# Mutating an antibody Fv against ribosomal protein bS16

The surface this antibody covers is a stretch of β-strands and the loops around them, where exposed aromatic and methionine side chains lie among arginines, lysines and a few acids. It belongs to bS16, a protein of the small ribosomal subunit, here from Pseudothermotoga lettingae.

Target sequence: MVRIRLTRMGKRHMPFYRIVVVDSRKRRDGAYIESLGYYNPLRKPAEIKVNVERAVEWILKGAQPSETAANILSKAGVLAKVHEMKYGKREKSDEGVS

Starting Fv: VH: QVQLQESGPGLVKPSETLSLTCTVSGFSSSVSEEHWVRQAPGKGLEWLGVIFSAGATDYNTPFTSRLTISVDTSKNQFSLKLSSVTAADTAVYYCARLGGTPELHWGQGTLVTVSS VL: EIVLTQSPDFQSVTPKEKVTITCRASQSVRGNLHWYQQKPDQSPKLLIKHASELLSGIPSRFSGSGSGTDFTLTINSLEAEDAATYYCQQDKDLPLTFGQGTKLEIK

Co-folded model of the target and the binder:
């Protein structure tokens, strides 16, 4: 099962994060397949930097973002683009239901 | 395949600013970390700092007052400035890039000598 | 800051011997430990990521094990080309830190 999560960088009281793709079947905590970006909640507004294309590709392949990761990816426009690629291309043929 | 090449003066006078540029080619990801690491002759590896593609930086504690790392994404370059150098700053300086995968890609390194 | 301590600092070795290098972290790095080889006048080369994942193109005589605070790099049958300095490196926390290095020389 492939998931998308946040991993904390640095010490407990320094909330700066990588957004990462992980294989949830692996035993080693902290290992990741790919970094999709960064999230810094201490900035105002919170700083988000995401490789949108790569994140869309992973989600379309079945990667499951955590609740927190999904919120951040939504703010970056990833989830809207996933929706567009899944459903936006299908609507052209609906006029003639035959 | 990412390739990195350090460039800059090989000799710097004491008290002056050491300035290096790393040029990145074979670029494959818009999200990255650009690190600087140095190695004094015959010594181990010392991490200096990082700049993230959004511009945030983090510097190793001994260098926080002297170190600036910056990026020029339009040129695929990032740079190091280390002020007020002494002979102790003589080292091979490496740039290293972490793109999407968790593997640092290293430049060839450039020797900087601090001498009057 | 997480301190990595390698042992030994230096070893003179005969080809075909098994070599073991240890890395001890001052606090848990979980699986976020990596091993590098550095030959003279070259940049560091990644051998093993995440404690035990051998990189493509690295000879199978190299292996890694451990998690948490205690890690081992093993060369099962040393070859002359393996004369180099070996570093462990952690990326669980910033600052990134390296072990002090282990220099292997051919006897």
């Amino acid at each position: 099962m492939v998931r998308i999560r946040l991993t904390r960088m640095g010490k407990r009281h320094m909330p700066f994060y990588r957004i990462v793709v992980v294989d949830s079947r692996k035993r080693r905590d902290g290992a990741y397949i790919e970094s999709l970006g960064y999230y810094n909640p201490l900035r105002k507004p919170a700083e988000i930097k995401v490789n949108v294309e790569r994140a869309v590709e992973w989600i379309l392949k079945g990667a499951q973002p955590s609740e927190t990761a999904a919120n951040i990816l939504s703010k970056a426009g990833v989830l809207a683009k996933v929706h567009e690629m899944k459903y936006g291309k299908r609507e052209k043929s609906d006029e003639g239901v035959s | 395949q990412v390739q990195l090449q350090e460039s800059g003066p090989g000799l710097v006078k004491p008290s002056e600013t050491l300035s290096l540029t790393c040029t990145v080619s074979g670029f494959s990801s818009s999200v990255s970390e650009e690190h600087w690491v140095r190695q004094a002759p015959g010594k181990g590896l010392e991490w200096l700092g990082v700049i993230f593609s959004a511009g945030a930086t983090d510097y190793n504690t001994p260098f926080t007052s002297r170190l600036t790392i910056s990026v020029d994404t339009s040129k695929n370059q990032f740079s190091l400035k280390l002020s007020s150098v002494t002979a102790a700053d003589t080292a091979v300086y490496y740039c290293a890039r972490l793109g999407g995968t968790p593997e640092l890609h290293w430049g060839q390194g450039t020797l900087v000598t601090v001498s009057s | 800051e997480i301190v990595l301590t390698q042992s030994p600092d230096f070893q003179s070795v005969t080809p075909k011997e098994k070599v073991t290098i240890t890395c001890r972290a001052s606090q848990s790095v979980r699986g976020n430990l990596h091993w590098y080889q550095q030959k003279p006048d070259q940049s560091p080369k990644l051998l093993i990521k995440h404690a035990s994942e051998l990189l493509s193109g690295i000879p199978s005589r190299f292996s890694g094990s451990g998690s948490g605070t205690d890690f081992t790099l093993t060369i099962n049958s040393l070859e002359a080309e393996d004369a180099a300095t070996y570093y462990c490196q952690q990326d669980k926390d910033l600052p990134l830190t390296f072990g002090q290095g282990t220099k292997l020389e051919i006897k």

All structures and changes in binding come from computational prediction, and none is measured in an experiment. Numbering runs sequentially along each chain and follows no antibody scheme. Binder residues are marked heavy or light, and all others belong to the target. Each variant is built on and compared with the reference, the best design so far.

## Variant 1

Heavy F52->I, heavy G55->E and heavy L104->Y together are predicted to be severely damaging. In the starting design, heavy F52 in CDR-H2 rests against a hydrophobic patch formed by target M9, F16 and Y38. Heavy G55 in the same loop and heavy L104 in CDR-H3 have no consistent partner.

The variant cannot be placed reliably on the target, so there are no new contacts to explain the loss. The starting design remains the reference.

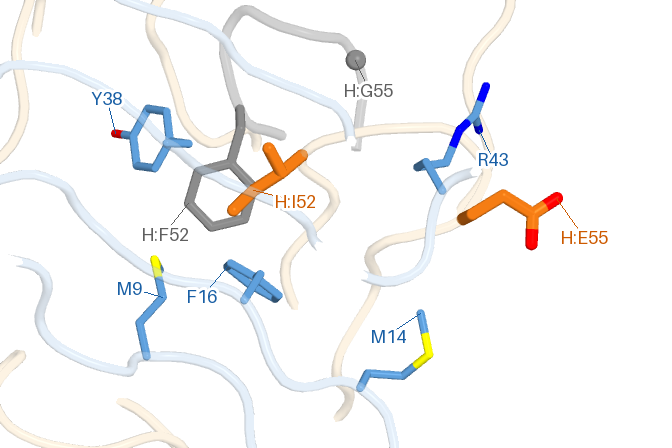
Heavy F52->I and G55->E near target M9, F16, Y38 and R43, with old side chains in gray, new ones in orange and target residues in blue. Only one of the repeated predictions is pictured each time, with dashes for its possible hydrogen bonds; a bond that most other predictions lack is treated as absent in the text.

## Variant 2

Heavy F52->I and heavy G55->E, now with light D93->N, are predicted to be neutral. Heavy I52 covers the same patch as the phenylalanine. Heavy E55 forms a salt bridge with target R43 but also lies near E47, so attraction and repulsion may offset each other. In CDR-L3, light N93 gives up the contact with target G10.

The reference is unchanged. The contrast with variant 1 casts suspicion on heavy L104->Y, although light 93 also differs.

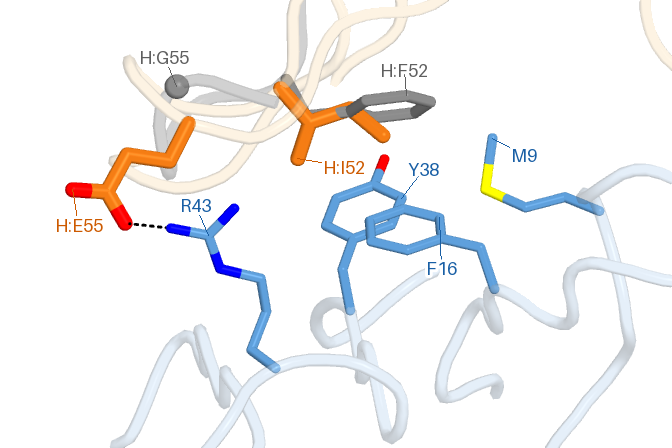
Heavy F52->I and G55->E with target M9, F16, Y38 and R43.

## Variant 3

With heavy G100->N, heavy P102->L and light A51->E, predicted affinity decreases sharply. In the reference CDR-H3, heavy G100 pairs its backbone with that of target S35, and heavy P102 leans on target Y32. Light A51 only grazes R28.

No dependable binding mode emerges, and the mutations are dropped. Replacing both a glycine and a proline could reshape the loop, but that effect cannot be separated from the added light-chain charge.

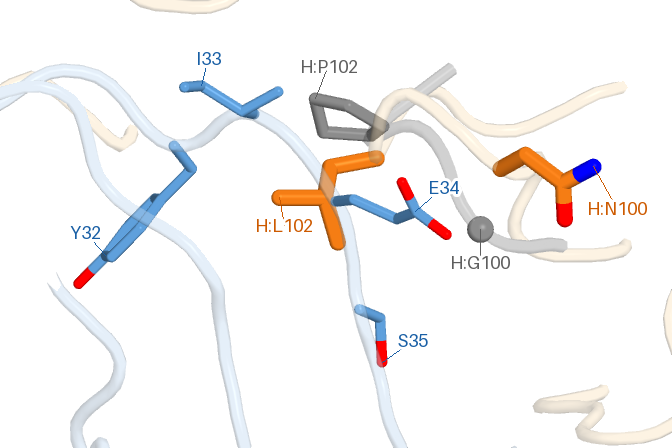
Heavy P102->L and G100->N beside target Y32, I33, E34 and S35.

## Variant 4

The combination of heavy L98->W, heavy T101->L and light N32->Y underperforms in silico. Each larger side chain finds a partner. Heavy W98 reaches target R18, Y32 and S35, heavy L101 meets E34, and light Y32 in CDR-L1 adds a hydrogen bond to T7 while keeping the one to the G30 backbone.

Meanwhile, target Y38 loses its packing against heavy V31 and heavy E33, along with its hydrogen bond to the latter. The added bulk may gain contacts at the expense of those made by CDR-H1. The reference stands.

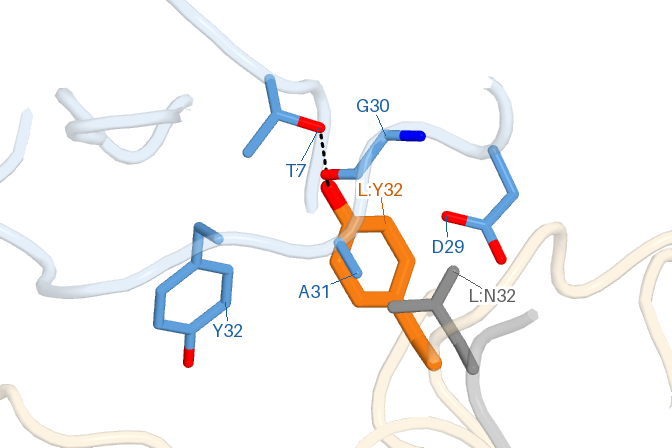
Light N32->Y with target T7, G30, A31 and Y32.

## Variant 5

Heavy S32->A, heavy E33->D and light D93->F are predicted to be deleterious. Heavy D33 preserves the salt bridge to target R18 and the hydrogen bond to Y38, and heavy A32 brushes Y38 as the serine does. Light F93 loses touch with G10.

Nearby, heavy V31 comes away from target L36, G37 and V50. One reading is that CDR-H1 must move to keep the shorter acid within reach of R18. None of the mutations is kept.

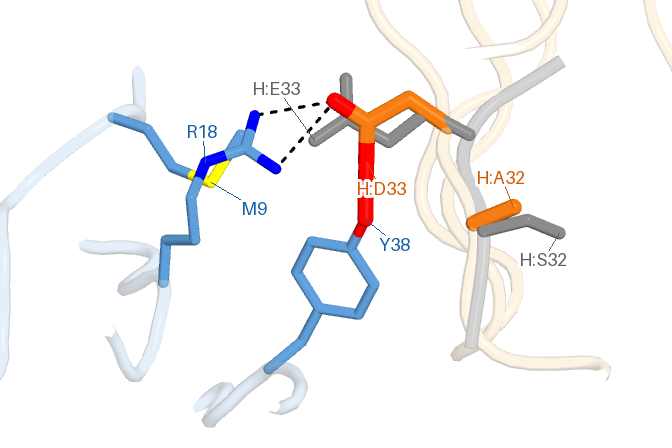
Heavy E33->D and S32->A near target M9, R18 and Y38.

## Variant 6

Predicted affinity decreases steeply with light N32->W, light H50->D and light L94->T. The original residues, one from each light CDR, contact target G30, A31 and M9, respectively.

The modelled complex is too uncertain to show what the replacements do. Excess bulk, a new charge and reduced hydrophobic contact are all possible causes, and the starting design continues as the reference.

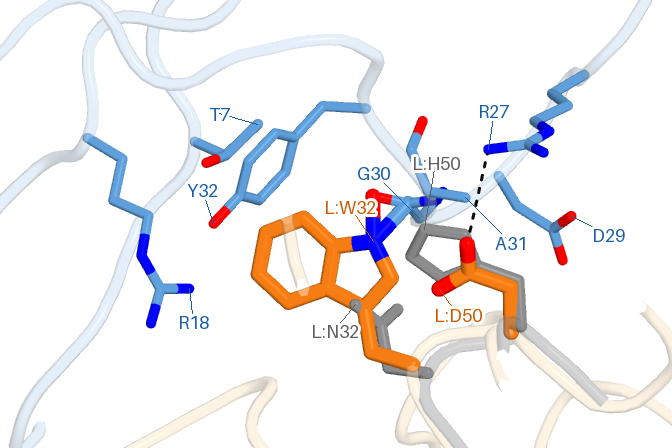
Light N32->W and H50->D with target T7, R18, R27 and the D29 to Y32 segment.

## Variant 7

The variant carrying heavy F52->V, heavy G100->Y and light H50->F outperforms the reference in silico. Heavy V52 still covers target M9, F16 and Y38. Heavy Y100 retains the backbone pairing with S35 and extends to N51 and R54, hydrogen bonding to N51. In CDR-L2, light F50 spreads over target G30, A31 and Y32, where histidine meets only A31.

Heavy E33 also gains contact with M9, and heavy A54 with Y38, perhaps because a smaller residue at heavy 52 lets its neighbors approach. No single mutation can be credited, and all three enter the new reference.

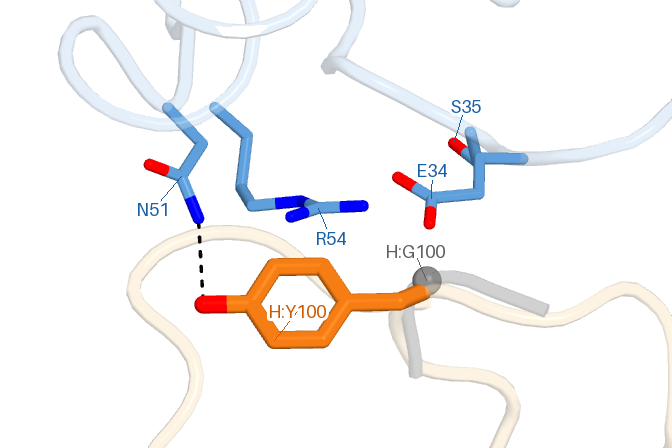
Heavy G100->Y beside target E34, S35, N51 and R54.

## Variant 8

Heavy G55->E, heavy Y100->G and light D93->N are predicted to be damaging. Heavy G100 keeps the backbone bond to target S35 but cannot reach N51 or R54. Heavy E55 exchanges a backbone hydrogen bond to R43 for a salt bridge, and light 93 has no stable partner before or after.

Heavy A54 also separates from target Y38 and E47, so the cost could lie in CDR-H2 as easily as in the missing tyrosine. Variant 7 remains the reference.

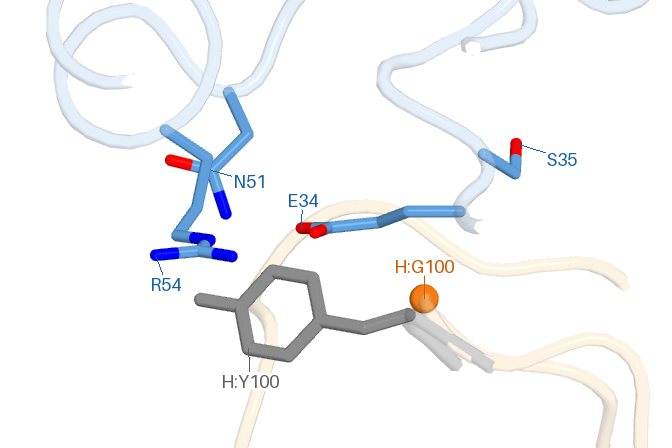
Heavy Y100->G beside target E34, S35, N51 and R54.

## Variant 9

With heavy S53->Y, heavy D58->E and light E53->W, the design underperforms by a wide margin in silico. Heavy Y53 leaves target K49 for Y38, N40 and E47. Heavy E58 meets H13 and M14 in place of the aspartate's salt bridge to K11, and light W53 trades a salt bridge with R28 for contact with A31.

The Fv shifts on the target, and heavy V31 loses Y38, K49 and V50. The new contacts apparently cannot make up for the lost charge pairs and CDR-H1 packing. The variant is set aside.

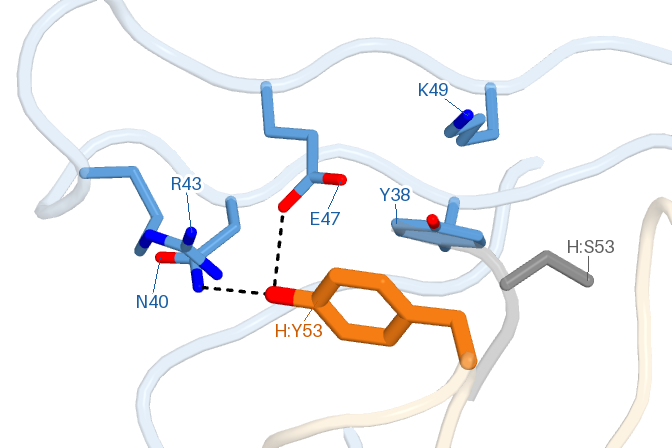
Heavy S53->Y among target Y38, N40, R43, E47 and K49.

## Variant 10

Predicted affinity increases slightly with heavy V52->I, heavy Y100->G and light F50->H. Heavy I52 touches target M9, F16 and Y38 just as valine does. The two reversions surrender the side-chain contacts with target N51, R54, G30 and Y32, so the contacts alone do not explain the gain.

This becomes the reference. It differs from the starting design only by heavy F52->I, which isolates that mutation as beneficial in the predictions. Isoleucine may fit the patch better than a rigid ring, an advantage that its companion mutations seem to mask in variant 2.

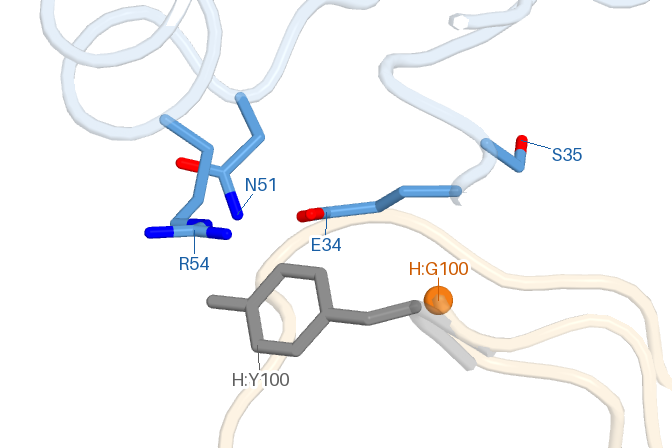
Heavy Y100->G with target E34, S35, N51 and R54.

## Variant 11

Heavy G55->E, heavy L104->Y and light N32->Y are predicted to be strongly deleterious. Heavy E55 again pairs with target R43 close to the like charge of E47. Light Y32 lies on target A31 and Y32, whereas the asparagine lies on G30. The Fv changes position, and heavy E33 loses its hydrogen bond to Y38.

Heavy Y104 makes no lasting contact with the target, yet both variants containing it fare very poorly. Any harm it does is probably indirect, perhaps through the shape of CDR-H3 or the pairing of the chains. Variant 10 stays in place.

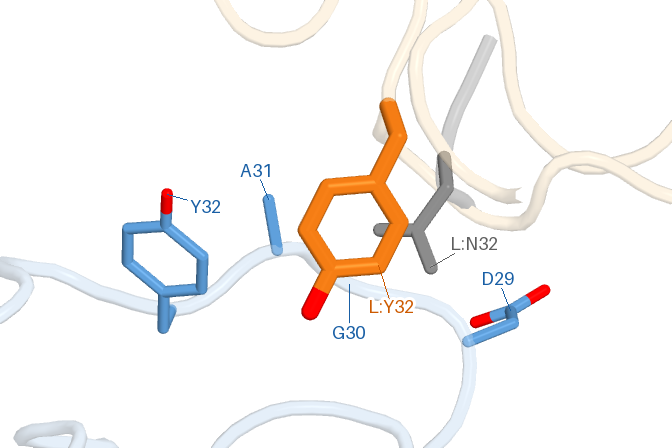
Light N32->Y against target D29, G30, A31 and Y32.

## Variant 12

Heavy G55->E and light N32->Y, joined by light K92->S, are predicted to be tolerated, with no net gain. Light Y32 hydrogen bonds to target T7 and the G30 backbone, heavy E55 adds a salt bridge to R43, and light S92 skims R8 and M9. Against these additions, heavy V31 loses Y38 and heavy E33 loses M9.

The reference does not change. Since two mutations are shared with variant 11, heavy L104->Y is again the likeliest cause of that variant's loss.

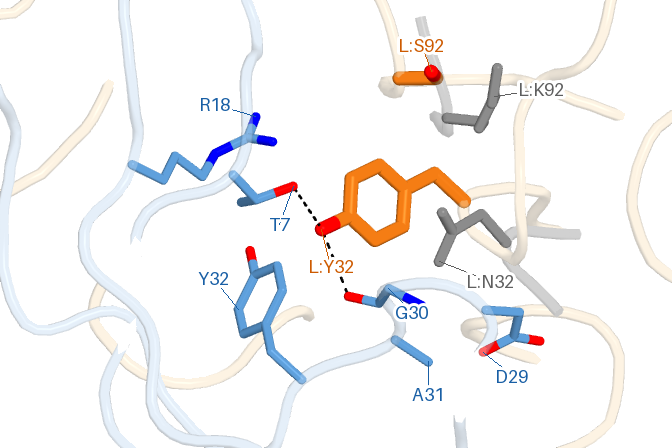
Light N32->Y and K92->S with target T7, R18, G30 and Y32.

## Variant 13

Predicted affinity is essentially unchanged by heavy E34->D, heavy T57->I and light N32->Y. Neither acid at heavy 34 engages the target, and heavy I57 gives up only a marginal contact with F16.

Light Y32 adds a hydrogen bond to the target G30 backbone and contact with A31, while heavy E33 loses M9 and heavy D58 loses F16. These small exchanges appear to cancel, and the mutations are not retained.

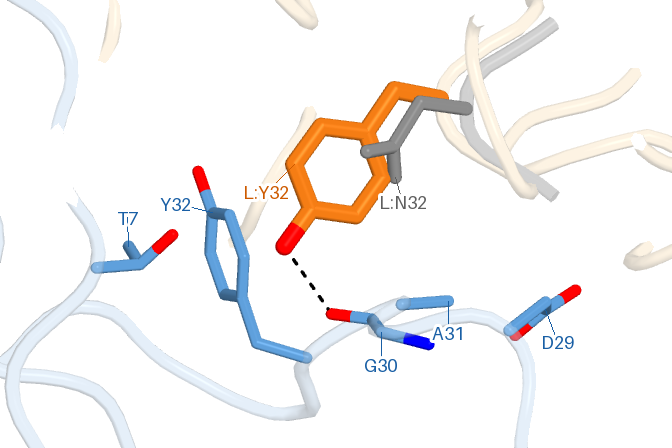
Light N32->Y near target T7, G30, A31 and Y32.

## Variant 14

The set of heavy S32->A, heavy G55->S and light D91->E slightly underperforms in silico. Heavy A32 stays at the fringe of target Y38. Heavy S55 rests on R43 and hydrogen bonds to E47, replacing the glycine's backbone bond to R43. The longer light E91 reaches R18 for a salt bridge.

However, heavy V31 withdraws from target G37, K49 and V50, which may outweigh the polar gains. Variant 10 is still the reference.

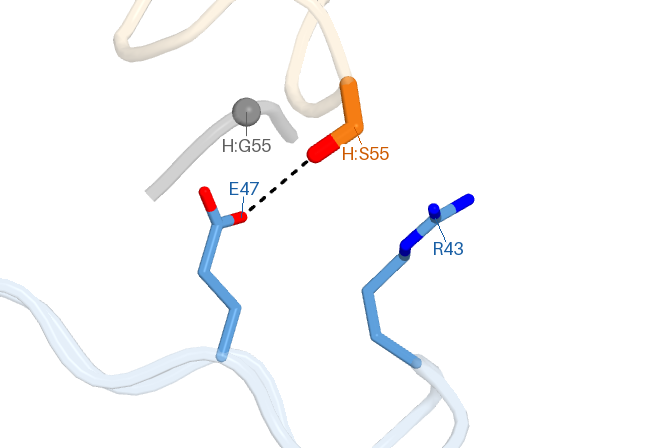
Heavy G55->S beside target R43 and E47.

## Variant 15

Heavy S32->F, heavy G55->Q and light E53->D are predicted to be neutral. Even a phenylalanine at heavy 32 hardly reaches target Y38, suggesting that this side chain points away from the interface. Heavy Q55 keeps the backbone bond to R43 and adds packing there, while the shorter light D53 loses the salt bridge to R28.

Gains and losses seem to balance, and nothing is carried forward.

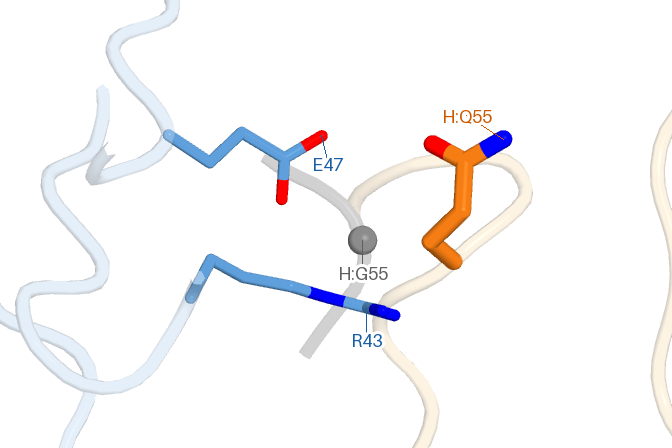
Heavy G55->Q beside target R43 and E47.

## Variant 16

Predicted affinity decreases greatly with heavy E33->D, heavy I52->N and heavy A56->F. Heavy D33 holds its polar links to target R18 and Y38 but no longer packs against M9 or Y38. Heavy N52 retains only Y38 of the hydrophobic patch, while heavy F56 extends beyond F16 to M9 and G10.

A polar amide is probably a poor match for this patch, and the neighboring ring does not rescue it. The shorter acid, also present in variant 5, may share the blame. The reference is retained.

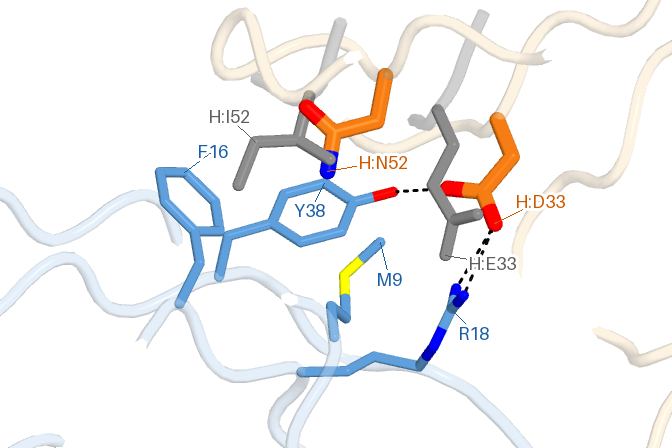
Heavy E33->D and I52->N with target M9, F16, R18 and Y38.

## Variant 17

Heavy S32->M, heavy A56->I and light N32->S are predicted to be highly damaging. In the reference, heavy A56 sits against target F16, light N32 against G30, and heavy S32 at the edge of Y38.

The variant yields no trustworthy placement and is discarded. Both enlargements of heavy A56 accompany large losses, so space beside F16 may be tight, although neither is tested alone.

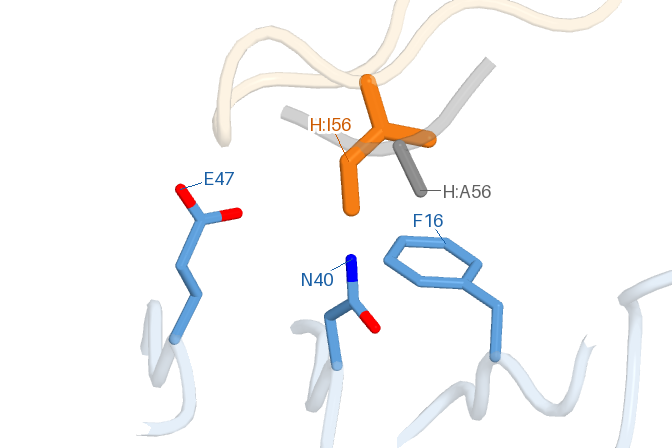
Heavy A56->I near target F16, N40 and E47.

## Variant 18

Together, heavy S32->A, heavy T57->I and heavy L104->F are predicted to be tolerated, leaving the reference as it is. All three positions are peripheral: heavy A32 grazes target Y38, heavy I57 brushes M14 in place of F16, and heavy F104, like the leucine, has no regular partner.

Heavy 104 can evidently accommodate a ring. If tyrosine is harmful there, its hydroxyl is a plausible reason.

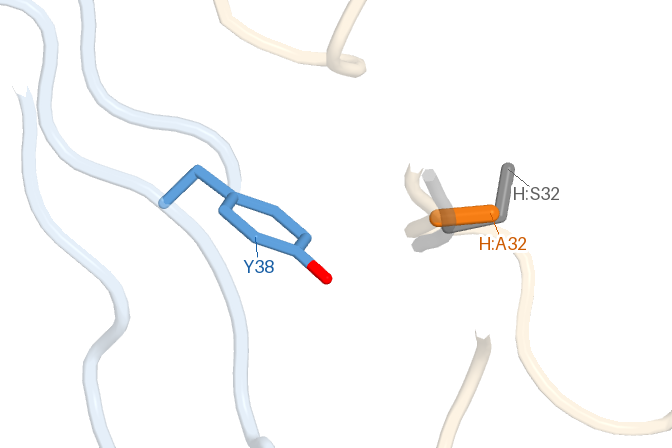
Heavy S32->A next to target Y38.

## Variant 19

Light N32->Y, light S52->D and light D93->N are predicted to be slightly advantageous. Where the asparagine only rests on target G30, light Y32 packs against target T7, G30 and Y32 and hydrogen bonds to T7 and the G30 backbone. Light D52 turns a faint contact with R28 into a salt bridge with R27. Light N93 just reaches R8, M9 and G10.

Light R30 and light H50 also gain hydrogen bonds to target D29 and R27, respectively, although heavy A54 loses its hold on Y38 and N40. Neither light N32->Y nor light D93->N appears in an earlier improvement, so the new acid or the combination may be responsible. All three are carried forward.

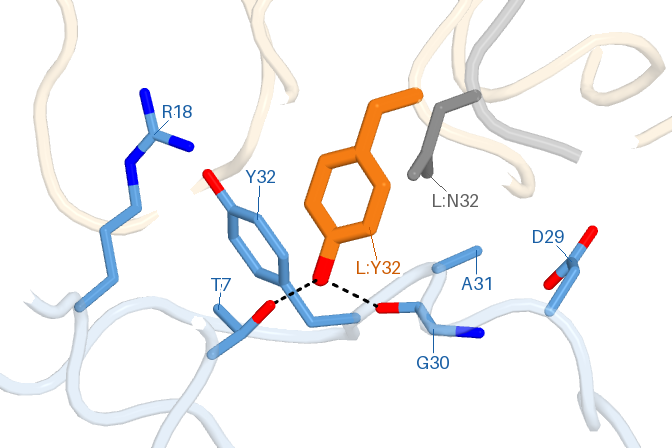
Light N32->Y with target T7, R18, G30 and Y32.

## The resulting design

Variant 19 is the best design overall, and its predicted affinity is far above that of the start. It carries heavy F52->I, light N32->Y, light S52->D and light D93->N, and its interface is modelled with confidence.

Final Fv: VH: QVQLQESGPGLVKPSETLSLTCTVSGFSSSVSEEHWVRQAPGKGLEWLGVIISAGATDYNTPFTSRLTISVDTSKNQFSLKLSSVTAADTAVYYCARLGGTPELHWGQGTLVTVSS VL: EIVLTQSPDFQSVTPKEKVTITCRASQSVRGYLHWYQQKPDQSPKLLIKHADELLSGIPSRFSGSGSGTDFTLTINSLEAEDAATYYCQQDKNLPLTFGQGTKLEIK

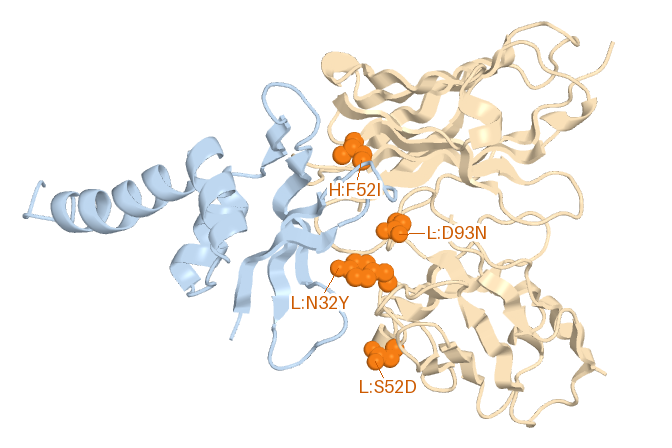
The whole final complex, with the target in pale blue, the binder in pale orange and the side chains that differ from the start as orange spheres.

## What this target wants from a binder

The predictions favor a hydrophobic side chain at heavy 52, over target M9, F16 and Y38. Isoleucine has the best support, as the only mutation whose benefit is isolated. Around it, they favor a small heavy A56 against F16, a full-length glutamate at heavy 33 linking R18 and Y38, and heavy V31 seated on G37, Y38, V50 and N51. CDR-H3 contributes a backbone bond from heavy 100 to S35, for which glycine suffices, and the packing of heavy P102 on target Y32.

Acids suit the basic parts of the modelled site: heavy D58 pairs with K11, light D91 with R18, and light D52 and light E53 with R27. Light L94 supplies hydrophobic contact to M9. Tyrosine at light 32 can span T7 and G30, although its value depends on the accompanying mutations.

The predictions argue against a polar residue at heavy 52, a shorter acid at heavy 33, bulk at heavy 56 and tyrosine at heavy 104, each inferred from variants with several mutations. They also tend to disfavor added contacts that come at the price of shifting the Fv or lifting CDR-H1 off the target strands around Y38.